Scientist: The surface our binder covers on 3-hydroxyacyl-ACP dehydratase from Desulfovibrionaceae consists of an exposed strand, a neighbouring hydrophobic helix face and the surrounding loops. The binder is a 64-residue minibinder.

The target is: MISLETAVRAAGSPLHLTENGFEKTFVFPPDFVGFDGHFPGAPILPAVVQLMAGAQAAAEALSQLRAGHYTVSGVMRAKFLKPVEPDEQLVVTGTLTEDGAAPYAVVRILSGEDAVSHFRVTFSEVKP

The starting binder is: MSKVIVLSPDTPIAYVLEDGKLRPEPGYNPYDVEIDVLKPDSVDLTEEEKELVRKLNGWVVVVN

The predicted pose of the binder on its target:
Amino acid sequence: MISLETAVRAAGSPLHLTENGFEKTFVFPPDFVGFDGHFPGAPILPAVVQLMAGAQAAAEALSQLRAGHYTVSGVMRAKFLKPVEPDEQLVVTGTLTEDGAAPYAVVRILSGEDAVSHFRVTFSEVKP
Amino acid sequence: MSKVIVLSPDTPIAYVLEDGKLRPEPGYNPYDVEIDVLKPDSVDLTEEEKELVRKLNGWVVVVN
């Protein structure tokens, strides 16, 4: 009885911080809960799962690099370029950018040399 | 906007908000379309519609 969010987090490798960003890999096996009903006989990774993987990686990176507590406030300019099948190794890479007081991440997801999706994850600071 | 797509971190399938109701849209597949995904409070919805989206723990898709 694992939630979708927890299942996505469990599919990810440890986060690797880079000079100006982050990298995290994900592999979604054939029995991953996100393939349920999407689509019978032709499993394709849902867009929401890709957004969650990118947002989880970006949020983890931000938490290591900035004081304070942040929550995802939105996703901007998302495009999905190529279907993802089970067992593809996905590399989630991104850069953290500051725009005044509101950080955001520019995220790309790759499978091998192919860009699978890209989007921006925005954050708001949460006061305890 | 008469039909609004809603995504949730709680479920792999999308929903459609239409005529004050949410229904599953399992065939939703946003390839070759640029979208934003926003909290319901950031979108021009009625308060009733926003509450339906919040109950799903949902986020609203806006096509660019």

How do they meet?

Colleague: The binder's fourth strand pairs with the target's backbone at V75, R77 and A78, while binder L7 rests on target V48 and binder Y31 lies along target F80 to P83. All structures and binding effects here are computed, not measured.

Scientist: Each round is compared with the baseline, our best design so far. Does K3G+P9K+G27Y leave affinity intact?

Colleague: Predicted affinity actually increases, so this becomes the baseline. Binder K9 keeps proline's contact with target M52 and adds packing and a backbone hydrogen bond with target E5, plausibly because lysine has the backbone NH that proline lacks. Binder D10 gains a backbone bond to target L4, and binder Y27 settles against target F39. Position 3 makes no lasting contact, and no replacement can take sole credit.

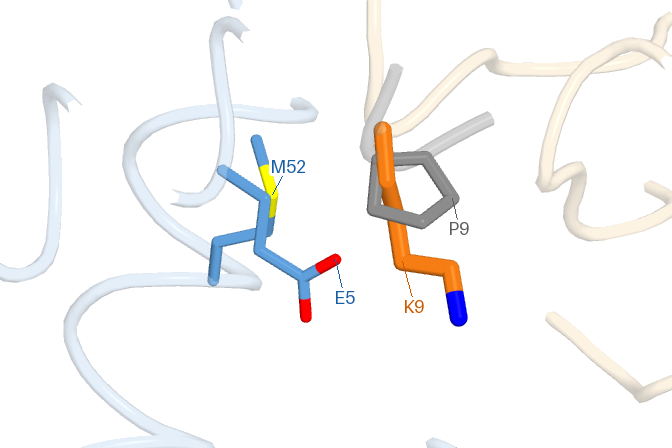
P9K beside target E5 and M52, with the old side chain gray, the new one orange and target residues blue. Dashes in these pictures mark polar contacts in a single prediction; the text goes by what most predictions agree on, which may be fewer bonds.

Scientist: Is binding gained or reduced with L7Y+I35V+W59Y?

Colleague: Reduced, in the prediction. Binder Y7 adds contact with target L51, but the shorter V35 loses target F80, and Y59 gives up tryptophan's hold on target V48, L51 and M52. Binder K9 also disengages.

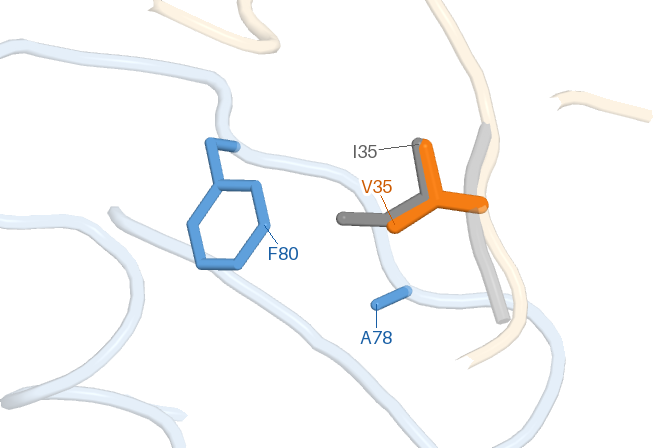
I35V with target A78 and F80.

Scientist: We are deciding what to keep, so should K9R+D36F bind worse than the baseline?

Colleague: Yes, it is expected to bind worse. Binder R9 adds a salt bridge to target E5, but F36 loses aspartate's hydrogen bond to the backbone of target R77. A phenyl ring cannot supply that bond, which may outweigh the new charge pair.

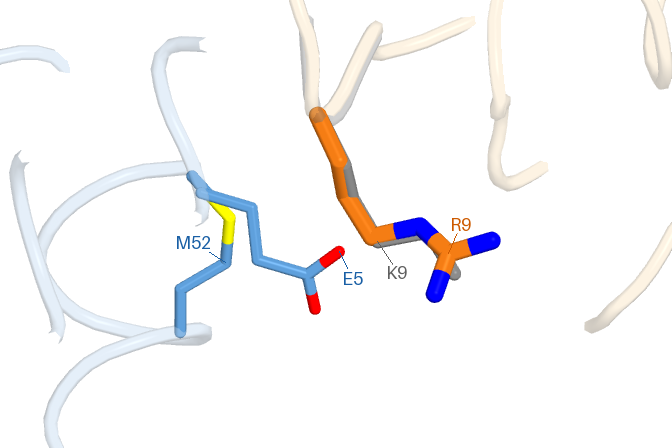
K9R with target E5 and M52.

Scientist: So if I introduce W59Y alone, does binding go down?

Colleague: Yes, predicted binding drops. Tryptophan covers target V48, L51 and M52, whereas tyrosine only grazes target V72 and S73. The larger indole ring seems better suited to this hydrophobic helix face.

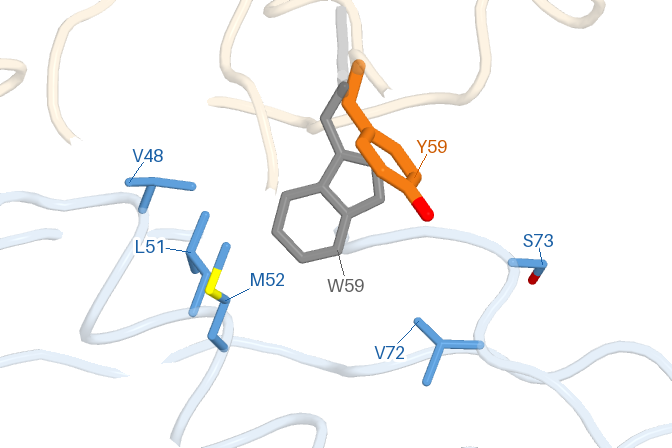
W59Y with target V48, L51, M52, V72 and S73.

Scientist: Does L7Q leave affinity intact?

Colleague: No, computed affinity drops. Glutamine still meets target V48, but probably pays for placing a polar amide against a nonpolar side chain. Nearby, binder K9 loses its packing against target E5.

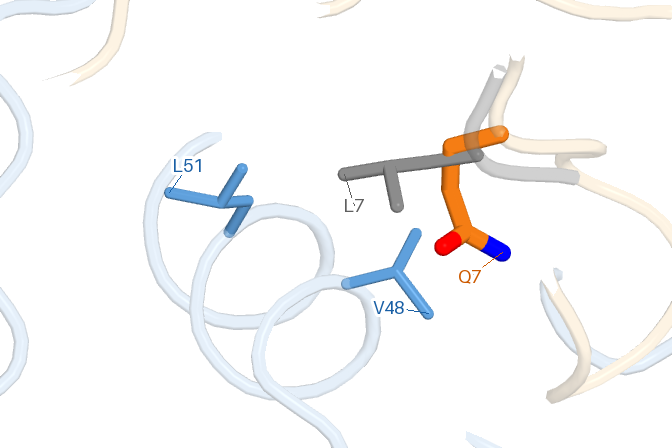
L7Q with target V48 and L51.

Scientist: Is binding gained or reduced with L7K+D36A+L38K?

Colleague: Greatly reduced, by prediction, and there is no reliable bound arrangement to inspect. In the baseline, binder L7 sits on target V48, binder D36 bonds to target R77's backbone, and binder L38 only brushes target M76. Burying a charge and removing that bond are both plausible costs.

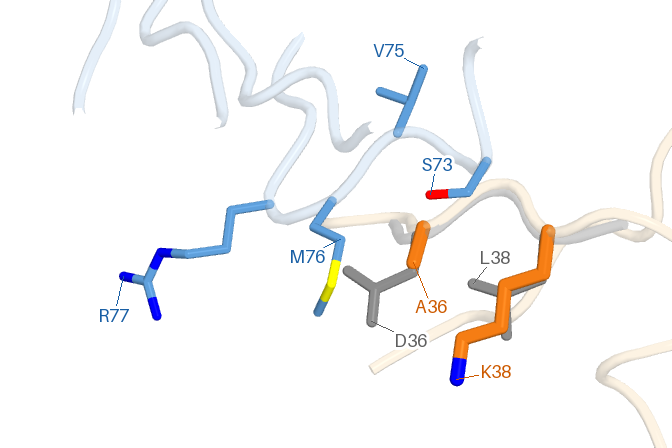
D36A+L38K with target S73, V75, M76 and R77.

Scientist: Should Y28R+E34D bind worse than the baseline?

Colleague: Yes, it is modelled as worse. Binder R28 gains contact with target F39 while binder Y27 loses it. The shorter D34 keeps the salt bridge to target R77 but no longer reaches target K79. Contacts also shift along the intervening binder loop, so the cause is hard to place.

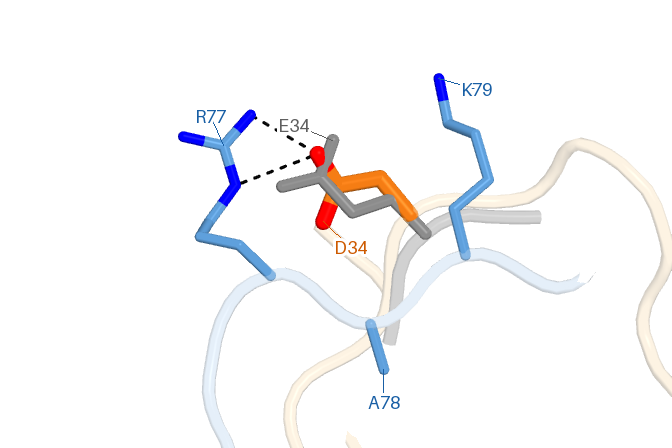
E34D with target R77, A78 and K79.

Scientist: If I introduce D10Q+Y31W+I35D, does binding go down?

Colleague: Yes, it is predicted to fall steeply, with no trustworthy placement of the binder. Beforehand, binder D10 bonds to target L4, binder Y31 lines target F80 to P83, and binder I35 pairs with the target strand while touching F80. Aspartate may be poorly tolerated beside that aromatic ring, though the other replacements could contribute.

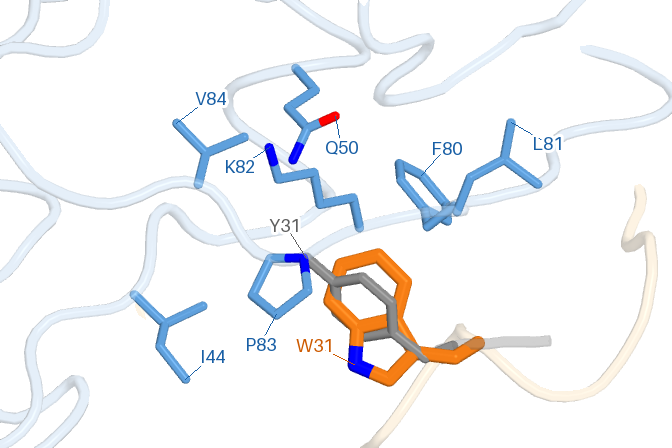
Y31W with target I44, Q50 and F80 through V84.

Scientist: Does L7T+Y27N+K39I leave affinity intact?

Colleague: No, modelled affinity drops sharply. Binder T7 still touches target V48, but N27 hardly reaches target F39, and I39 loses lysine's hydrogen bond to the backbone of target V72. Binder W59 also loses target V48, so several weakened patches may add up.

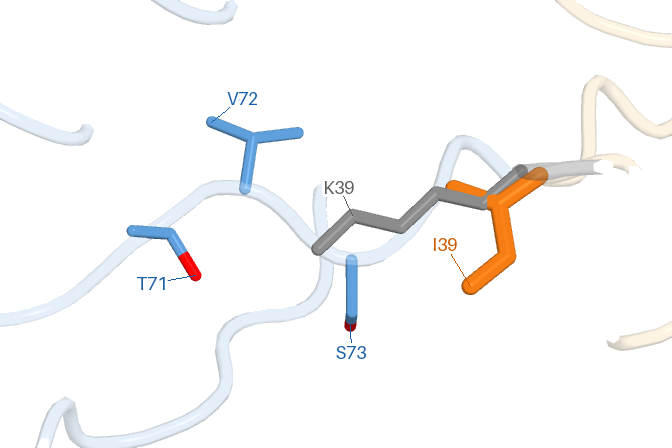
K39I with target T71, V72 and S73.

Scientist: Is binding gained or reduced with Y28F+V33K?

Colleague: Gained, according to the prediction, and both replacements enter the baseline. Binder Y28 only skims target H38 and F39, and F28 has no persistent contact. Binder position 33 stays at the fringe of target A78 and K79. The contacts do not explain this gain.

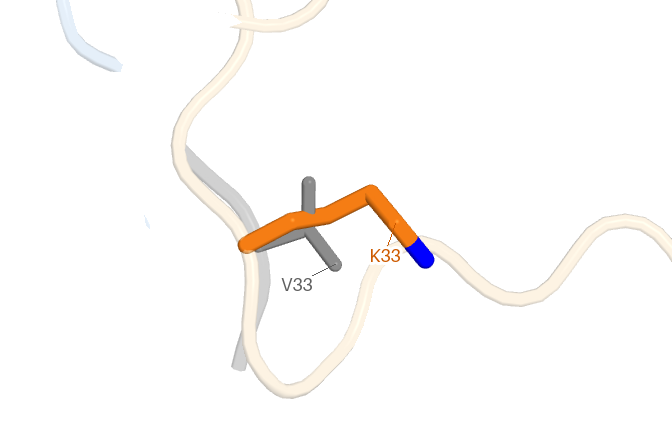
V33K on the binder, with no target residue close enough to draw.

Scientist: Should D10Y bind worse than this baseline?

Colleague: Yes, weaker binding is expected. Tyrosine removes a negative charge near target E5 and rests against target S3, but the backbone hydrogen bond to target L4 disappears. That bond may matter more than relieving the repulsion.

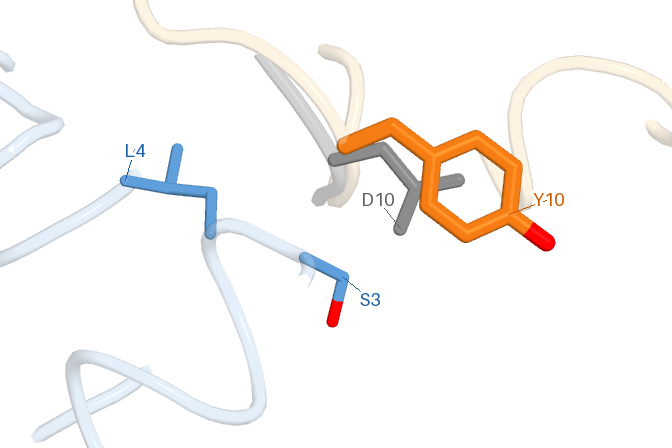
D10Y with target S3 and L4.

Scientist: So if I introduce P12L, does binding go down?

Colleague: Yes, computed binding drops a long way. Proline touches target G34 and D36, while leucine reaches target L4, G34, P46, V48 and V49. However, binder K9 and D10 lose their backbone bonds to target E5 and L4. Proline's rigid ring probably holds the loop in a useful shape, and extra hydrophobic contact does not appear to compensate.

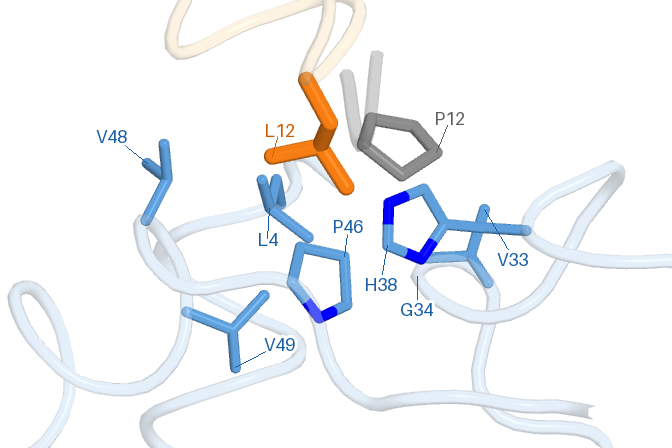
P12L with target L4, V33, G34, H38, P46, V48 and V49.

Scientist: Does K39Y leave affinity intact?

Colleague: Predicted affinity actually rises, and Y39 joins the baseline. Lysine lies against target S73, whereas tyrosine covers both V72 and S73. Binder W59 also gains target V75. A broad ring seems to suit this end of the target strand.

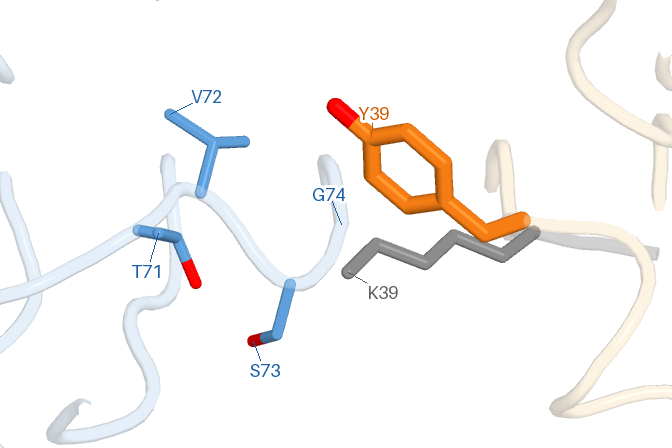
K39Y with target T71, V72, S73 and G74.

Scientist: Is binding gained or reduced with D32G+Y39K+D44E?

Colleague: Reduced, as modelled. Binder K39 trades tyrosine's packing against target V72 for a hydrogen bond to its backbone. Binder G32 scarcely meets target F80, and position 44 stays off the interface. The loss fits the previous round's preference for tyrosine, although the reversal is not isolated here.

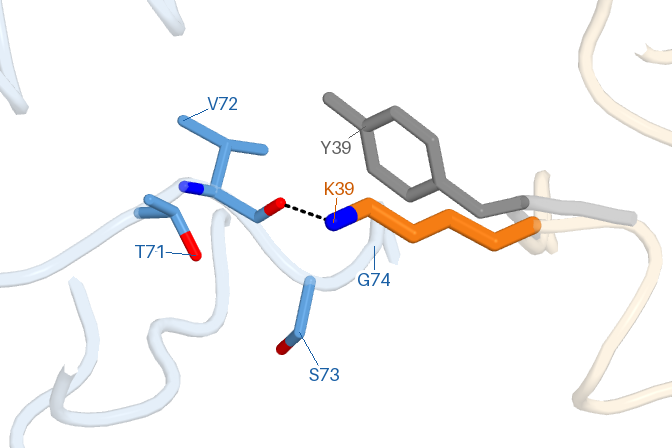
Y39K with target T71, V72, S73 and G74.

Scientist: Should the S8T variant bind worse than the baseline?

Colleague: Yes, the prediction is worse. Both side chains only graze target L4 and V48. Elsewhere, binder I13 gains target H38, but binder Y39 loses target V72 and binder N57 loses its hydrogen bond to target E5. Threonine's added methyl may alter how the binder sits.

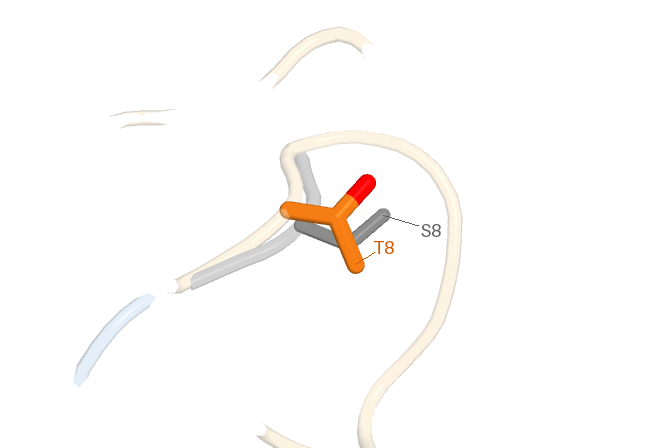
S8T on the binder, with no target residue near enough to show.

Scientist: If I introduce P30I, does binding go down?

Colleague: No, predicted binding holds about steady, and the baseline keeps P30. Both residues nestle against target A47 and F80, suggesting that either nonpolar side chain serves, although binder W59 loses target V75.

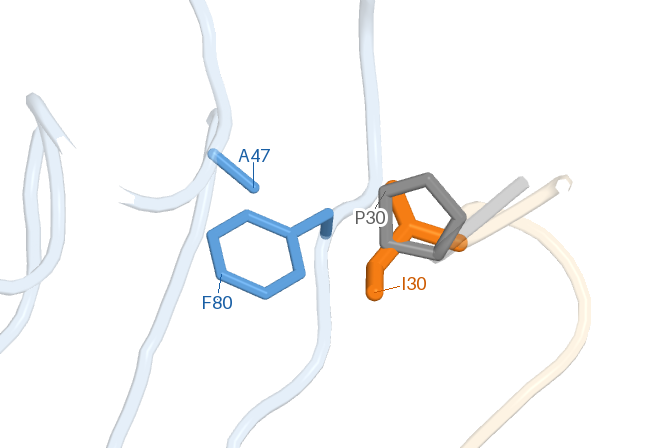
P30I with target A47 and F80.

Scientist: Does L7Q+E34P+L38N leave affinity intact?

Colleague: No, expected affinity falls heavily, and no dependable complex emerges. L7Q is already unfavorable alone in an earlier baseline. Binder E34 normally lies against target R77 and K79, and proline there could distort the pairing strand. Binder L38 has little contact to lose.

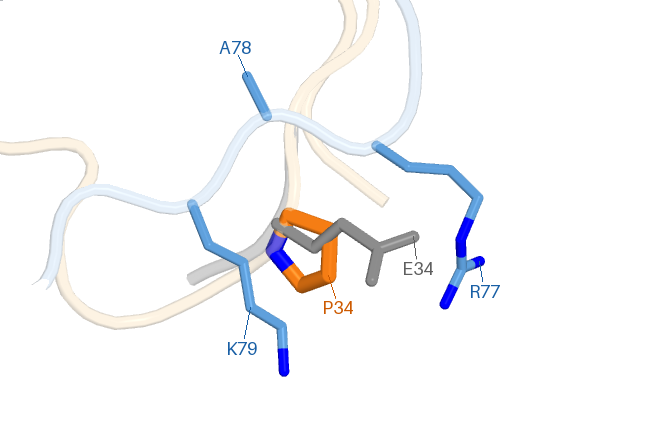
E34P with target R77, A78 and K79.

Scientist: Is binding gained or reduced with K9F+D36M?

Colleague: Much reduced in the computation, with the binder's position left uncertain. Phenylalanine removes the positive charge beside target E5, and methionine cannot reproduce aspartate's bond to target R77's backbone. Either could contribute.

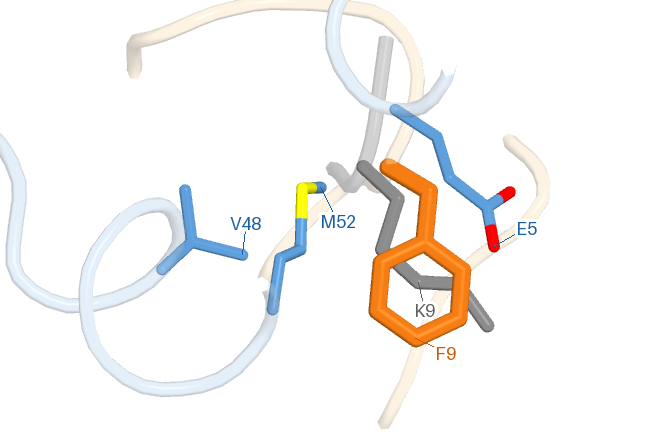
K9F with target E5, V48 and M52.

Scientist: Should E34I+V37S bind worse than the baseline?

Colleague: Yes, it is predicted to be far worse, without a credible bound structure. In the baseline, binder V37 touches target L51 and V75 and pairs with V75's backbone. Serine offers less hydrophobic surface and favors strands less, while I34 removes an acid beside target R77 and K79. Their effects cannot be separated.

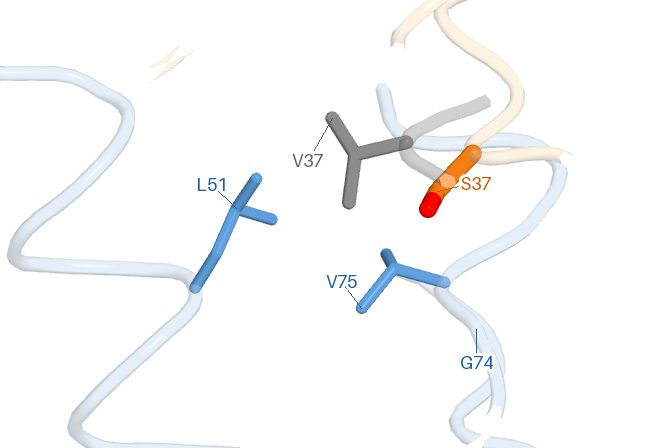
V37S with target L51, G74 and V75.

Scientist: Which design comes out best overall?

Colleague: The one carrying K3G+P9K+G27Y+Y28F+V33K+K39Y. It is predicted to bind far better than the start, with a confidently modelled interface.

Its sequence is: MSGVIVLSKDTPIAYVLEDGKLRPEPYFNPYDKEIDVLYPDSVDLTEEEKELVRKLNGWVVVVN

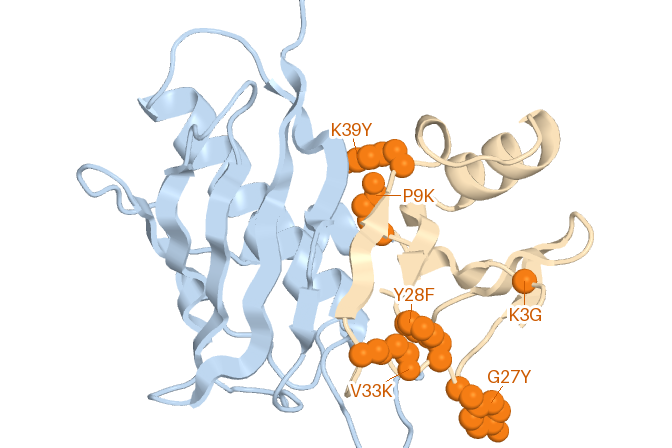
The whole final complex, with the target pale blue, the binder pale orange and side chains that differ from the start as orange spheres.

Scientist: What does this target want from a binder?

Colleague: The predictions favor strand pairing supported by hydrophobic packing. Binder I35 and V37 bond to the target backbone while their nonpolar side chains meet target F80, L51 and V75. Acidic binder E34 and D36 accompany them, though the evidence for these four comes from combined replacements. The target helix face favors binder L7 and the large ring of W59.

Around that core, the predictions favor the binder's K9, D10 and P12 loop with its backbone bonds to target L4 and E5, binder Y31 along target F80 to P83, and binder Y39 over target V72 and S73. Binder position 30 accepts proline or isoleucine.

They disfavor polar replacements at binder positions 7, 35 and 37, a smaller ring at 59, threonine at 8, and new side-chain contacts that come at the cost of hydrogen bonds to the backbone of target L4, E5 or R77.